The target was the TNase-like domain-containing protein from Methanomicrobia, and this is the chain that was modelled: MLAALVVGSCYAHPNEAKGTVKSISRGDTFVVDGVGQVRLADVVAPDVTSMDGVHSKQYALEQLLNVQVFLDMDNVTGYNPEGTTVCVVYLANPNGTPNLNRIYNRMIVDAGFARLADDGGNEFDPADWYPGENVTA
The binder was a 90-residue minibinder, and it began as this sequence: MEKDFEEFLKLLKIIKGEFTLKELIKLYKDFKKEFEEVAKKYGDEGVLEDIKDFDKFMEKNKGKKPTKKSKETVIIKLDKIIDYQIKILQ

Predicted complex (target, then binder):
Amino acid sequence: MLAALVVGSCYAHPNEAKGTVKSISRGDTFVVDGVGQVRLADVVAPDVTSMDGVHSKQYALEQLLNVQVFLDMDNVTGYNPEGTTVCVVYLANPNGTPNLNRIYNRMIVDAGFARLADDGGNEFDPADWYPGENVTA
Amino acid sequence: MEKDFEEFLKLLKIIKGEFTLKELIKLYKDFKKEFEEVAKKYGDEGVLEDIKDFDKFMEKNKGKKPTKKSKETVIIKLDKIIDYQIKILQ
């Protein structure tokens, strides 16, 4: 018995994209080829220079590096190629199709390497962000 | 608590190349006190010499733009400290 939920046409996601993860900044932040920098919607990873943050980054490296992902971009902020695009991130199946059951946002929280965050905004304060990651003091 | 720190160091040793130079420097600064405390607890001055060497490099390069070799040098120096610390904790 297939209990199909009829999804009306009014729930379209025009801000979808896909690409291969090419680098990892944090457990919740990475670069997708052809898209740019992506941050997980509603999830926050620990500071990458903390013990927990190093473990979180390793989880992201294991799960995402060189993996094709499908991105459901936040409708409010949308695609932001000059900054960070906020997304729900789905992993691809081995055959390259999207796997709706492999939601990276949920996976990293369930594994204990990130936490659910309120839509509070201050977790990713632009004033605290250094855009030049290759600059040193 | 020491087993958590040892595990952390083993992981950092493996993935330190995935960090930016700024992040590696911050990691060093944040954990320098822990490196020193472990060294004192076990009476092993070797890691203190590696810490001093790291600090000399940072002071010599204070205010300078990073070069192509800046991250490589930091990784080499940090790796010496990490390797020594892991041996102490095992």

The site was a patch of the target built mainly from one helix, with M51, V54, H55, K57, Q58 and L61, and from the loop just before it, with V48, T49 and S50. I24 and L65 lay at its edges. It was a mixed surface: M51, V54 and L61 offered grease, while T49, K57 and Q58 offered polar groups and one positive charge.

The binder met it with two helices and the turn between them. On helix 1, F8 covered M51 and V54, L11 lay against V54, H55 and Q58, and I15 reached V54, Q58 and L61. F19, in the turn, sat on V48, V54 and K57. On helix 2, E23 paired its charge with K57, K26 and L27 met T49, and F31 rested on M51.

All of this is computed: the poses are predicted structures, and the verdicts on binding come from scoring those predicted interfaces, not from an experiment. Each variant was built on the best design so far and compared with it.

The first mutation was E18Y, near the end of helix 1. In the starting design, the backbone of E18 hydrogen-bonded to the target's K57, and its side chain lay against L61. The variant outperformed the starting design in silico and became the best design so far. Y18 kept the backbone bond and the contact with L61, and added L65. A likely reason is that an aromatic ring suits these two leucines better than a charged carboxylate does.

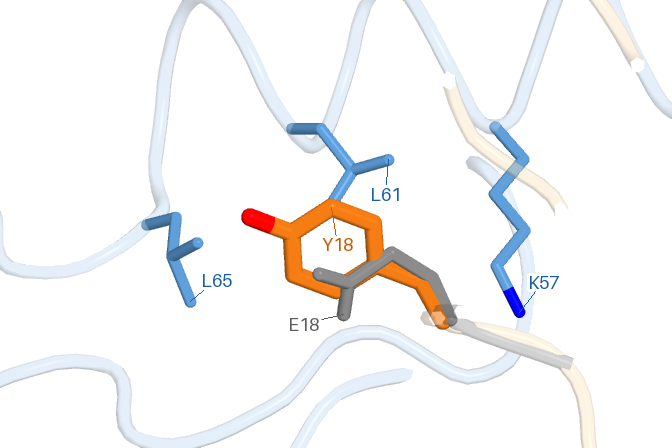
E18Y beside the target's K57, L61 and L65, with the old side chain in gray, the new one in orange and the target's residues in blue. Throughout, dashed lines are the polar contacts of just the one model drawn; the text follows the consensus of the predictions, so the two can differ.

The next variant carried two mutations, I14S on helix 1 and L27I on helix 2. I14 had no lasting contact with the target, while L27 lay against T49. Predicted affinity increased, and both mutations were carried forward. S14 still made no steady contact, I27 stayed on T49, and the neighbouring K26 lost its hydrogen bond to T49. The contacts don't account for the gain, and since the two mutations came together, neither can be given the credit.

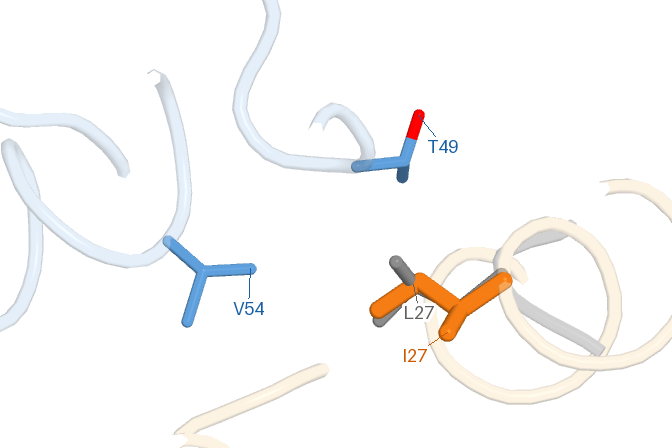
L27I beside the target's T49 and V54.

Helix 1 then took another pair, D4L and L12P. Both old residues sat at the margin of the interface, D4 just reaching M51 and L12 just reaching V54. The pair was predicted to be strongly harmful, so it was dropped. The model no longer placed the binder on the site with any confidence, which leaves no new contacts to read. Proline fits poorly inside a helix, so L12P may well have contributed, but the pair was never separated.

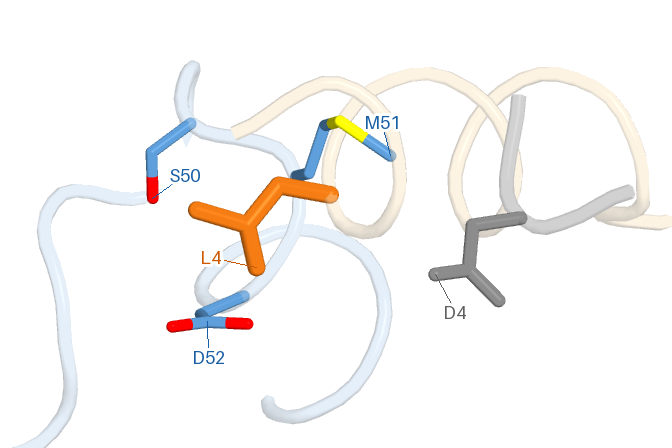
D4L near the target's S50, M51 and D52, with the variant laid onto the earlier design's pose.

F5E came next, close to the start of helix 1. F5 made only a light contact with the target's M51. Predicted binding was much weaker, and F5 was kept. Here too the predicted complex lost its confident placement. The probable reason is that glutamate put a negative charge where a nonpolar ring had faced the nonpolar side chain of methionine.

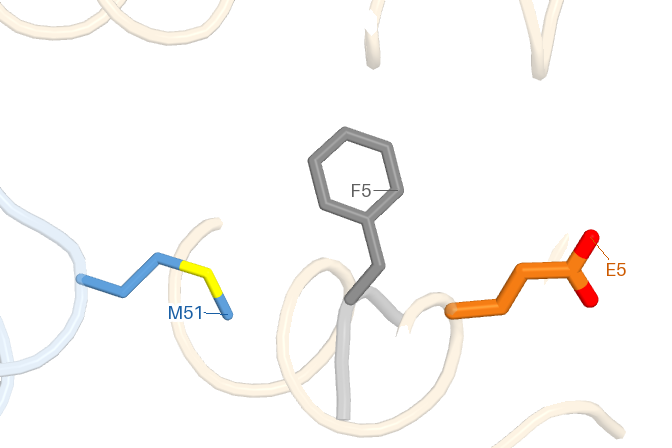
F5E near the target's M51, with the variant laid onto the earlier design's pose.

Another pair followed on helix 1, L11N and L12E. L11 was well buried against V54, H55 and Q58, while L12 only brushed V54. This variant underperformed in silico by a wide margin, and the best design so far stood. No trustworthy pose came back. Two nonpolar side chains had been swapped for polar ones, one of them charged, which probably suited the neighbourhood of V54 badly. How much each mutation cost can't be told from this variant.

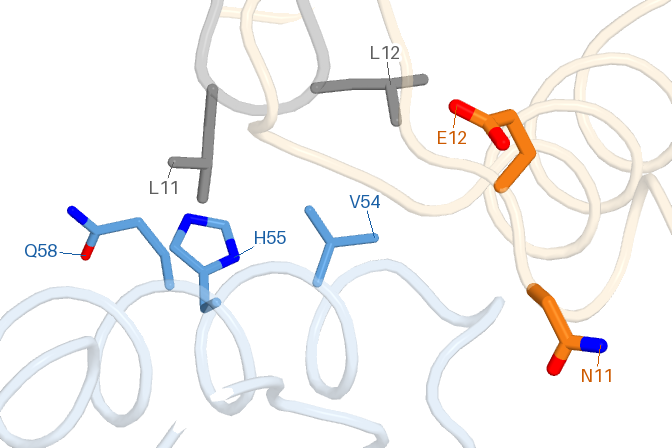
L11N and L12E near the target's V54, H55 and Q58, with the variant laid onto the earlier design's pose.

Position 5 was then tried again, this time as F5M. The residue being replaced was the same phenylalanine, lightly touching M51. The mutation was predicted to be harmless, neither gaining nor losing noticeably, and F5 stayed in place. M5 settled more fully against M51. Methionine is nonpolar, as phenylalanine is, and that shared character may be why the swap was tolerated where glutamate was not.

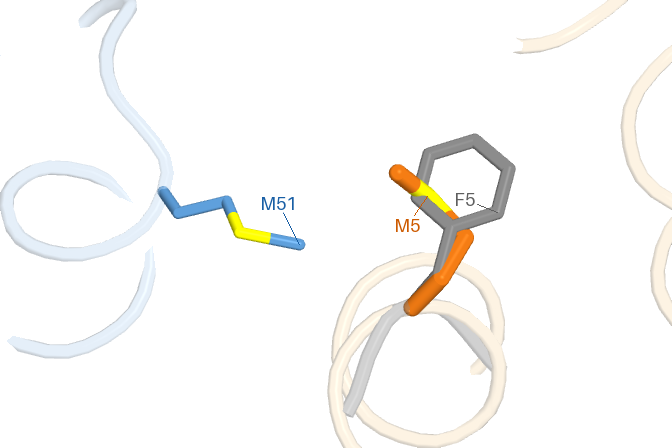
F5M beside the target's M51.

The following variant joined L11R on helix 1 to D30Y on helix 2. L11 still covered V54, H55 and Q58, and D30 had a slight contact with T49. Predicted affinity decreased sharply, and neither mutation was kept. R11 held on to H55 and Q58 but lost V54, while Y30 found no steady partner. A long, charged side chain is a poor match for valine, which may explain part of the loss, though D30Y could have added to it.

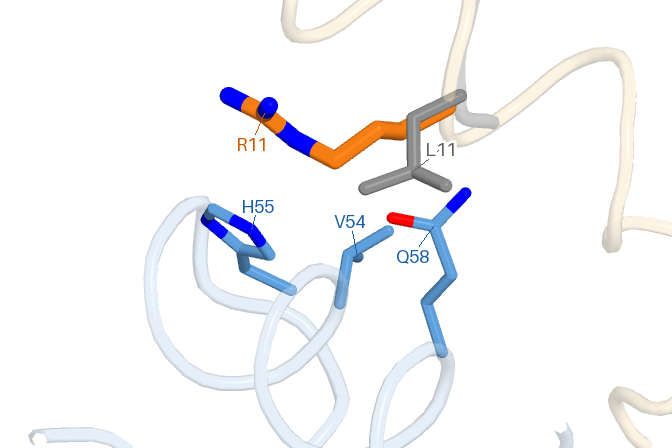
L11R beside the target's V54, H55 and Q58, with the old binder laid onto the new pose.

L11F put a larger nonpolar group at the same place, as a single mutation. The leucine it replaced made the same three contacts, with V54, H55 and Q58. Predicted binding was far weaker, so L11 remained. F11 touched H55 and Q58 but not V54, even though I15 picked up a contact with K57. Since phenylalanine is just as greasy as leucine, its greater bulk is the likelier problem.

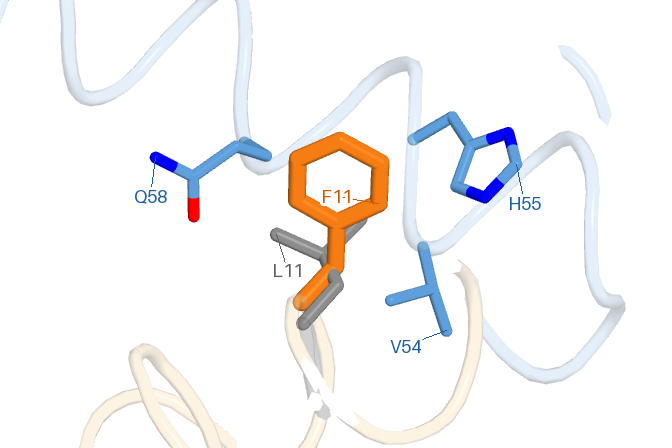
L11F beside the target's V54, H55 and Q58.

On helix 2, F31H replaced the phenylalanine that rested on M51. The mutation was predicted to be very harmful, and F31 was retained. H31 still lay against M51, but I15, over on helix 1, lost its contact with V54. Histidine's ring is more polar than phenylalanine's, which may make it a weaker partner for methionine. The contacts alone hardly explain so large a drop.

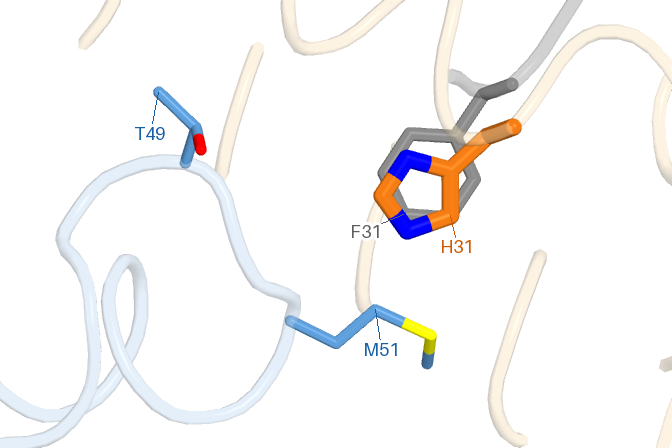
F31H beside the target's T49 and M51.

Next came L12M together with Y18W, both on helix 1. L12 just met V54, while Y18 combined its backbone hydrogen bond to K57 with side-chain contacts to L61 and L65. In silico, the variant underperformed badly, and the best design so far was unchanged. On paper nothing was lost: M12 sat more firmly on V54, W18 kept every contact of Y18, and K26 regained its hydrogen bond to T49. The contacts give no reason for the result, and the two mutations can't be told apart.

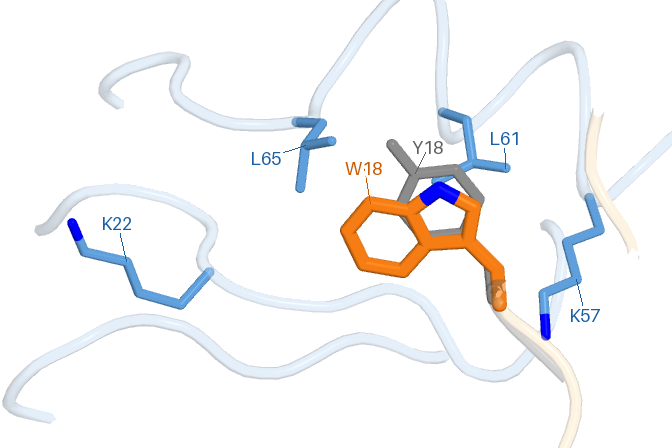
Y18W beside the target's K22, K57, L61 and L65.

F19V and K26V were then made together. F19, in the turn, covered V48, V54 and K57, and K26 lay along T49. Predicted binding was much weaker, and both old residues stayed. The binder's placement became unreliable, so no contacts can be compared. Valine is far smaller than phenylalanine and lacks its ring, so F19V may have left much of that surface uncovered. K26V also removed a positive charge, and its share is unknown.

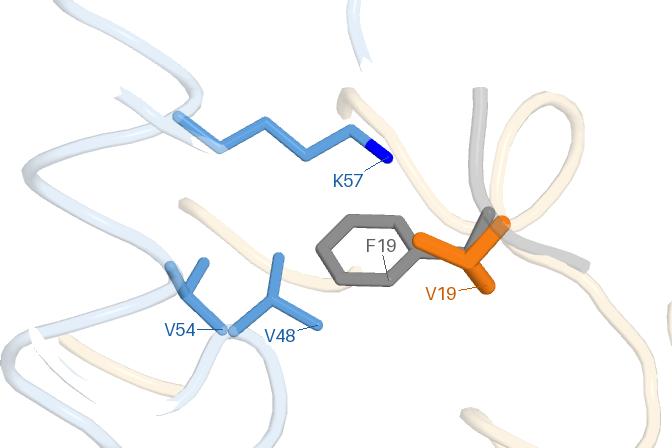
F19V near the target's V48, V54 and K57, with the variant laid onto the earlier design's pose.

F19M tested the turn with a single mutation. The phenylalanine was still covering V48, V54 and K57. Predicted affinity decreased greatly, and F19 was kept. M19 reached only V48, and L11 also lost V54. There were gains nearby, as S14 hydrogen-bonded to Q58 and I15 touched K57, but they did not make up for it. Methionine is nonpolar and fairly large, so what was missed was probably the flat aromatic ring.

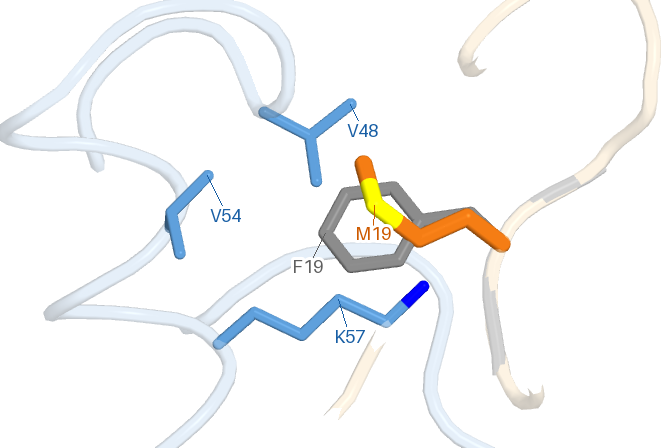
F19M beside the target's V48, V54 and K57.

Position 11 returned with L11A. L11 had its usual contacts with V54, H55 and Q58, and alanine would cut most of that side chain away. The variant was predicted to be helpful, and it became the best design so far. A11 only skimmed the same three residues, while S14 formed a hydrogen bond to Q58 and I15 gained K57. It may be that a small nonpolar residue let the neighbours sit better than leucine did.

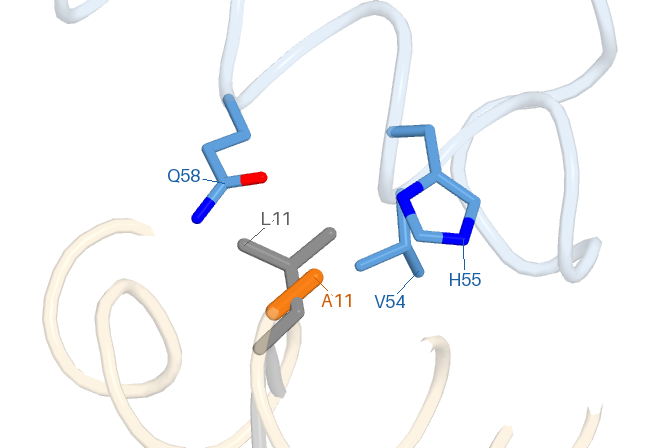
L11A beside the target's V54, H55 and Q58.

On this new background, F19Y altered the turn once more. F19 was touching V48, V54 and K57. Predicted binding was essentially unchanged, and the phenylalanine stayed. The side chain of Y19 hydrogen-bonded to the backbone of V48 and still covered V48 and K57, but not V54. L12 gained V54, while F5 lost M51. Tyrosine keeps the aromatic ring, which is probably why it was tolerated, with the new bond perhaps offsetting the lost contacts.

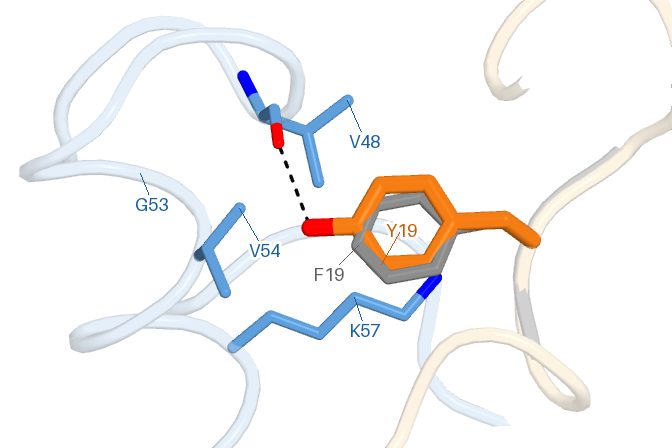
F19Y beside the target's V48, G53, V54 and K57.

E23P fell on helix 2, where E23 lay against V48 and T49. Its salt bridge with K57, present in the starting design, was no longer seen in the best design so far. The mutation was predicted to be severely harmful, and E23 was kept. The complex lost its confident pose. Proline disrupts helices, and that is the simplest explanation, though the glutamate's own contacts went as well.

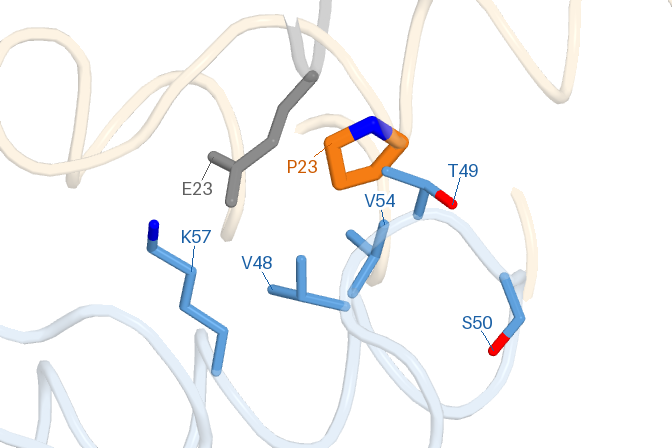
E23P near the target's V48, T49, S50, V54 and K57, with the variant laid onto the earlier design's pose.

F31Y went back to the residue on M51. Phenylalanine there made a purely nonpolar contact. In silico, the variant performed about as well as the best design so far, no better and no worse, and F31 was left alone. Y31 stayed on M51, and its side chain added a hydrogen bond to that residue's backbone. The extra bond brought no predicted gain. Keeping a ring of similar size and character probably kept the mutation harmless.

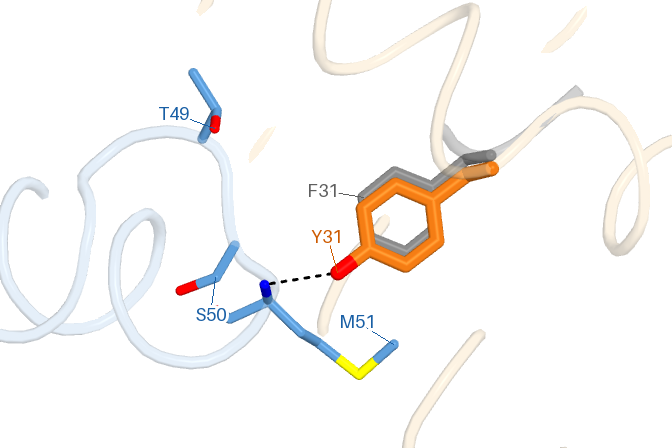
F31Y beside the target's T49, S50 and M51.

I15G struck the middle of helix 1. I15 was by now touching V54, K57, Q58 and L61, more target residues than any other side chain in the binder. Predicted binding was drastically weaker, and I15 stayed. No dependable pose remained. Glycine has no side chain to cover those four residues, and it also tends to loosen a helix, so either effect could have contributed.

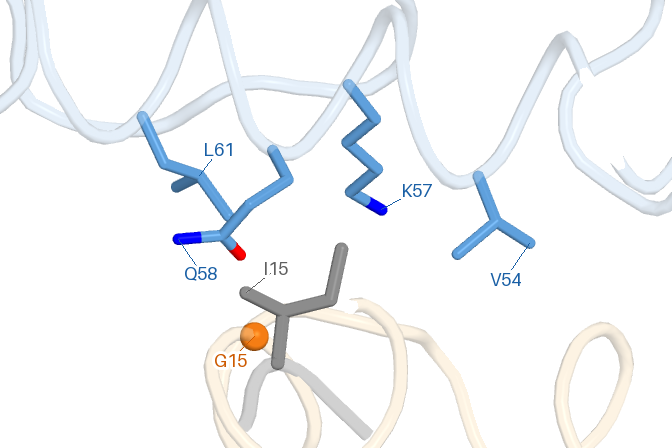
I15G beside the target's V54, K57, Q58 and L61.

The best design overall was therefore the one that L11A had produced. It carried E18Y, I14S, L27I and L11A, and its predicted binding was far stronger than that of the starting design: MEKDFEEFLKALKSIKGYFTLKELIKIYKDFKKEFEEVAKKYGDEGVLEDIKDFDKFMEKNKGKKPTKKSKETVIIKLDKIIDYQIKILQ

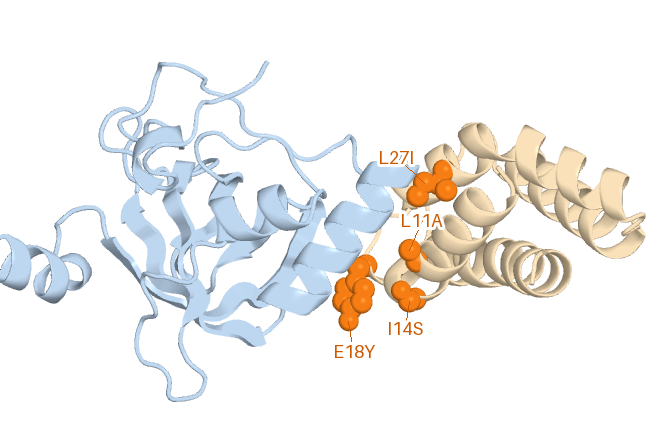
The whole complex, with the target in pale blue, the binder in pale orange, and the side chains that differ from the starting design as orange spheres.

So what did this target want from a binder, as far as the predictions go? Along helix 1, they favored nonpolar side chains facing M51 and V54. Position 5 accepted phenylalanine or methionine but not glutamate. F8 covered both M51 and V54 throughout and was never varied, so its importance is only presumed. I15 looked central, and removing its side chain was very costly.

Position 11 favored something small and nonpolar. Alanine was preferred to leucine, and phenylalanine did badly. Arginine and asparagine also appeared in poor variants, but each had a companion mutation.

At position 18, tyrosine was favored over glutamate beside L61 and L65. Tryptophan remains an open question, because it was tried only alongside L12M. Position 19 called for an aromatic ring over V48 and K57: phenylalanine and tyrosine were equivalent, and methionine was much worse. Position 31 likewise took phenylalanine or tyrosine against M51, but not histidine.

Serine at 14 and isoleucine at 27 belong to the best design, but they arrived together, so their separate worth is unknown. The predictions also advise against proline at position 23 in helix 2, and they cast doubt on it at position 12, where it was tested only with D4L.

The wider lesson is that counting contacts was not enough. Alanine touched less than leucine and was still favored, while the variant with tryptophan kept every contact of tyrosine and fell far behind. For this site, the predictions favor nonpolar cover over M51 and V54, aromatic rings at 18, 19 and 31, and little bulk at 11.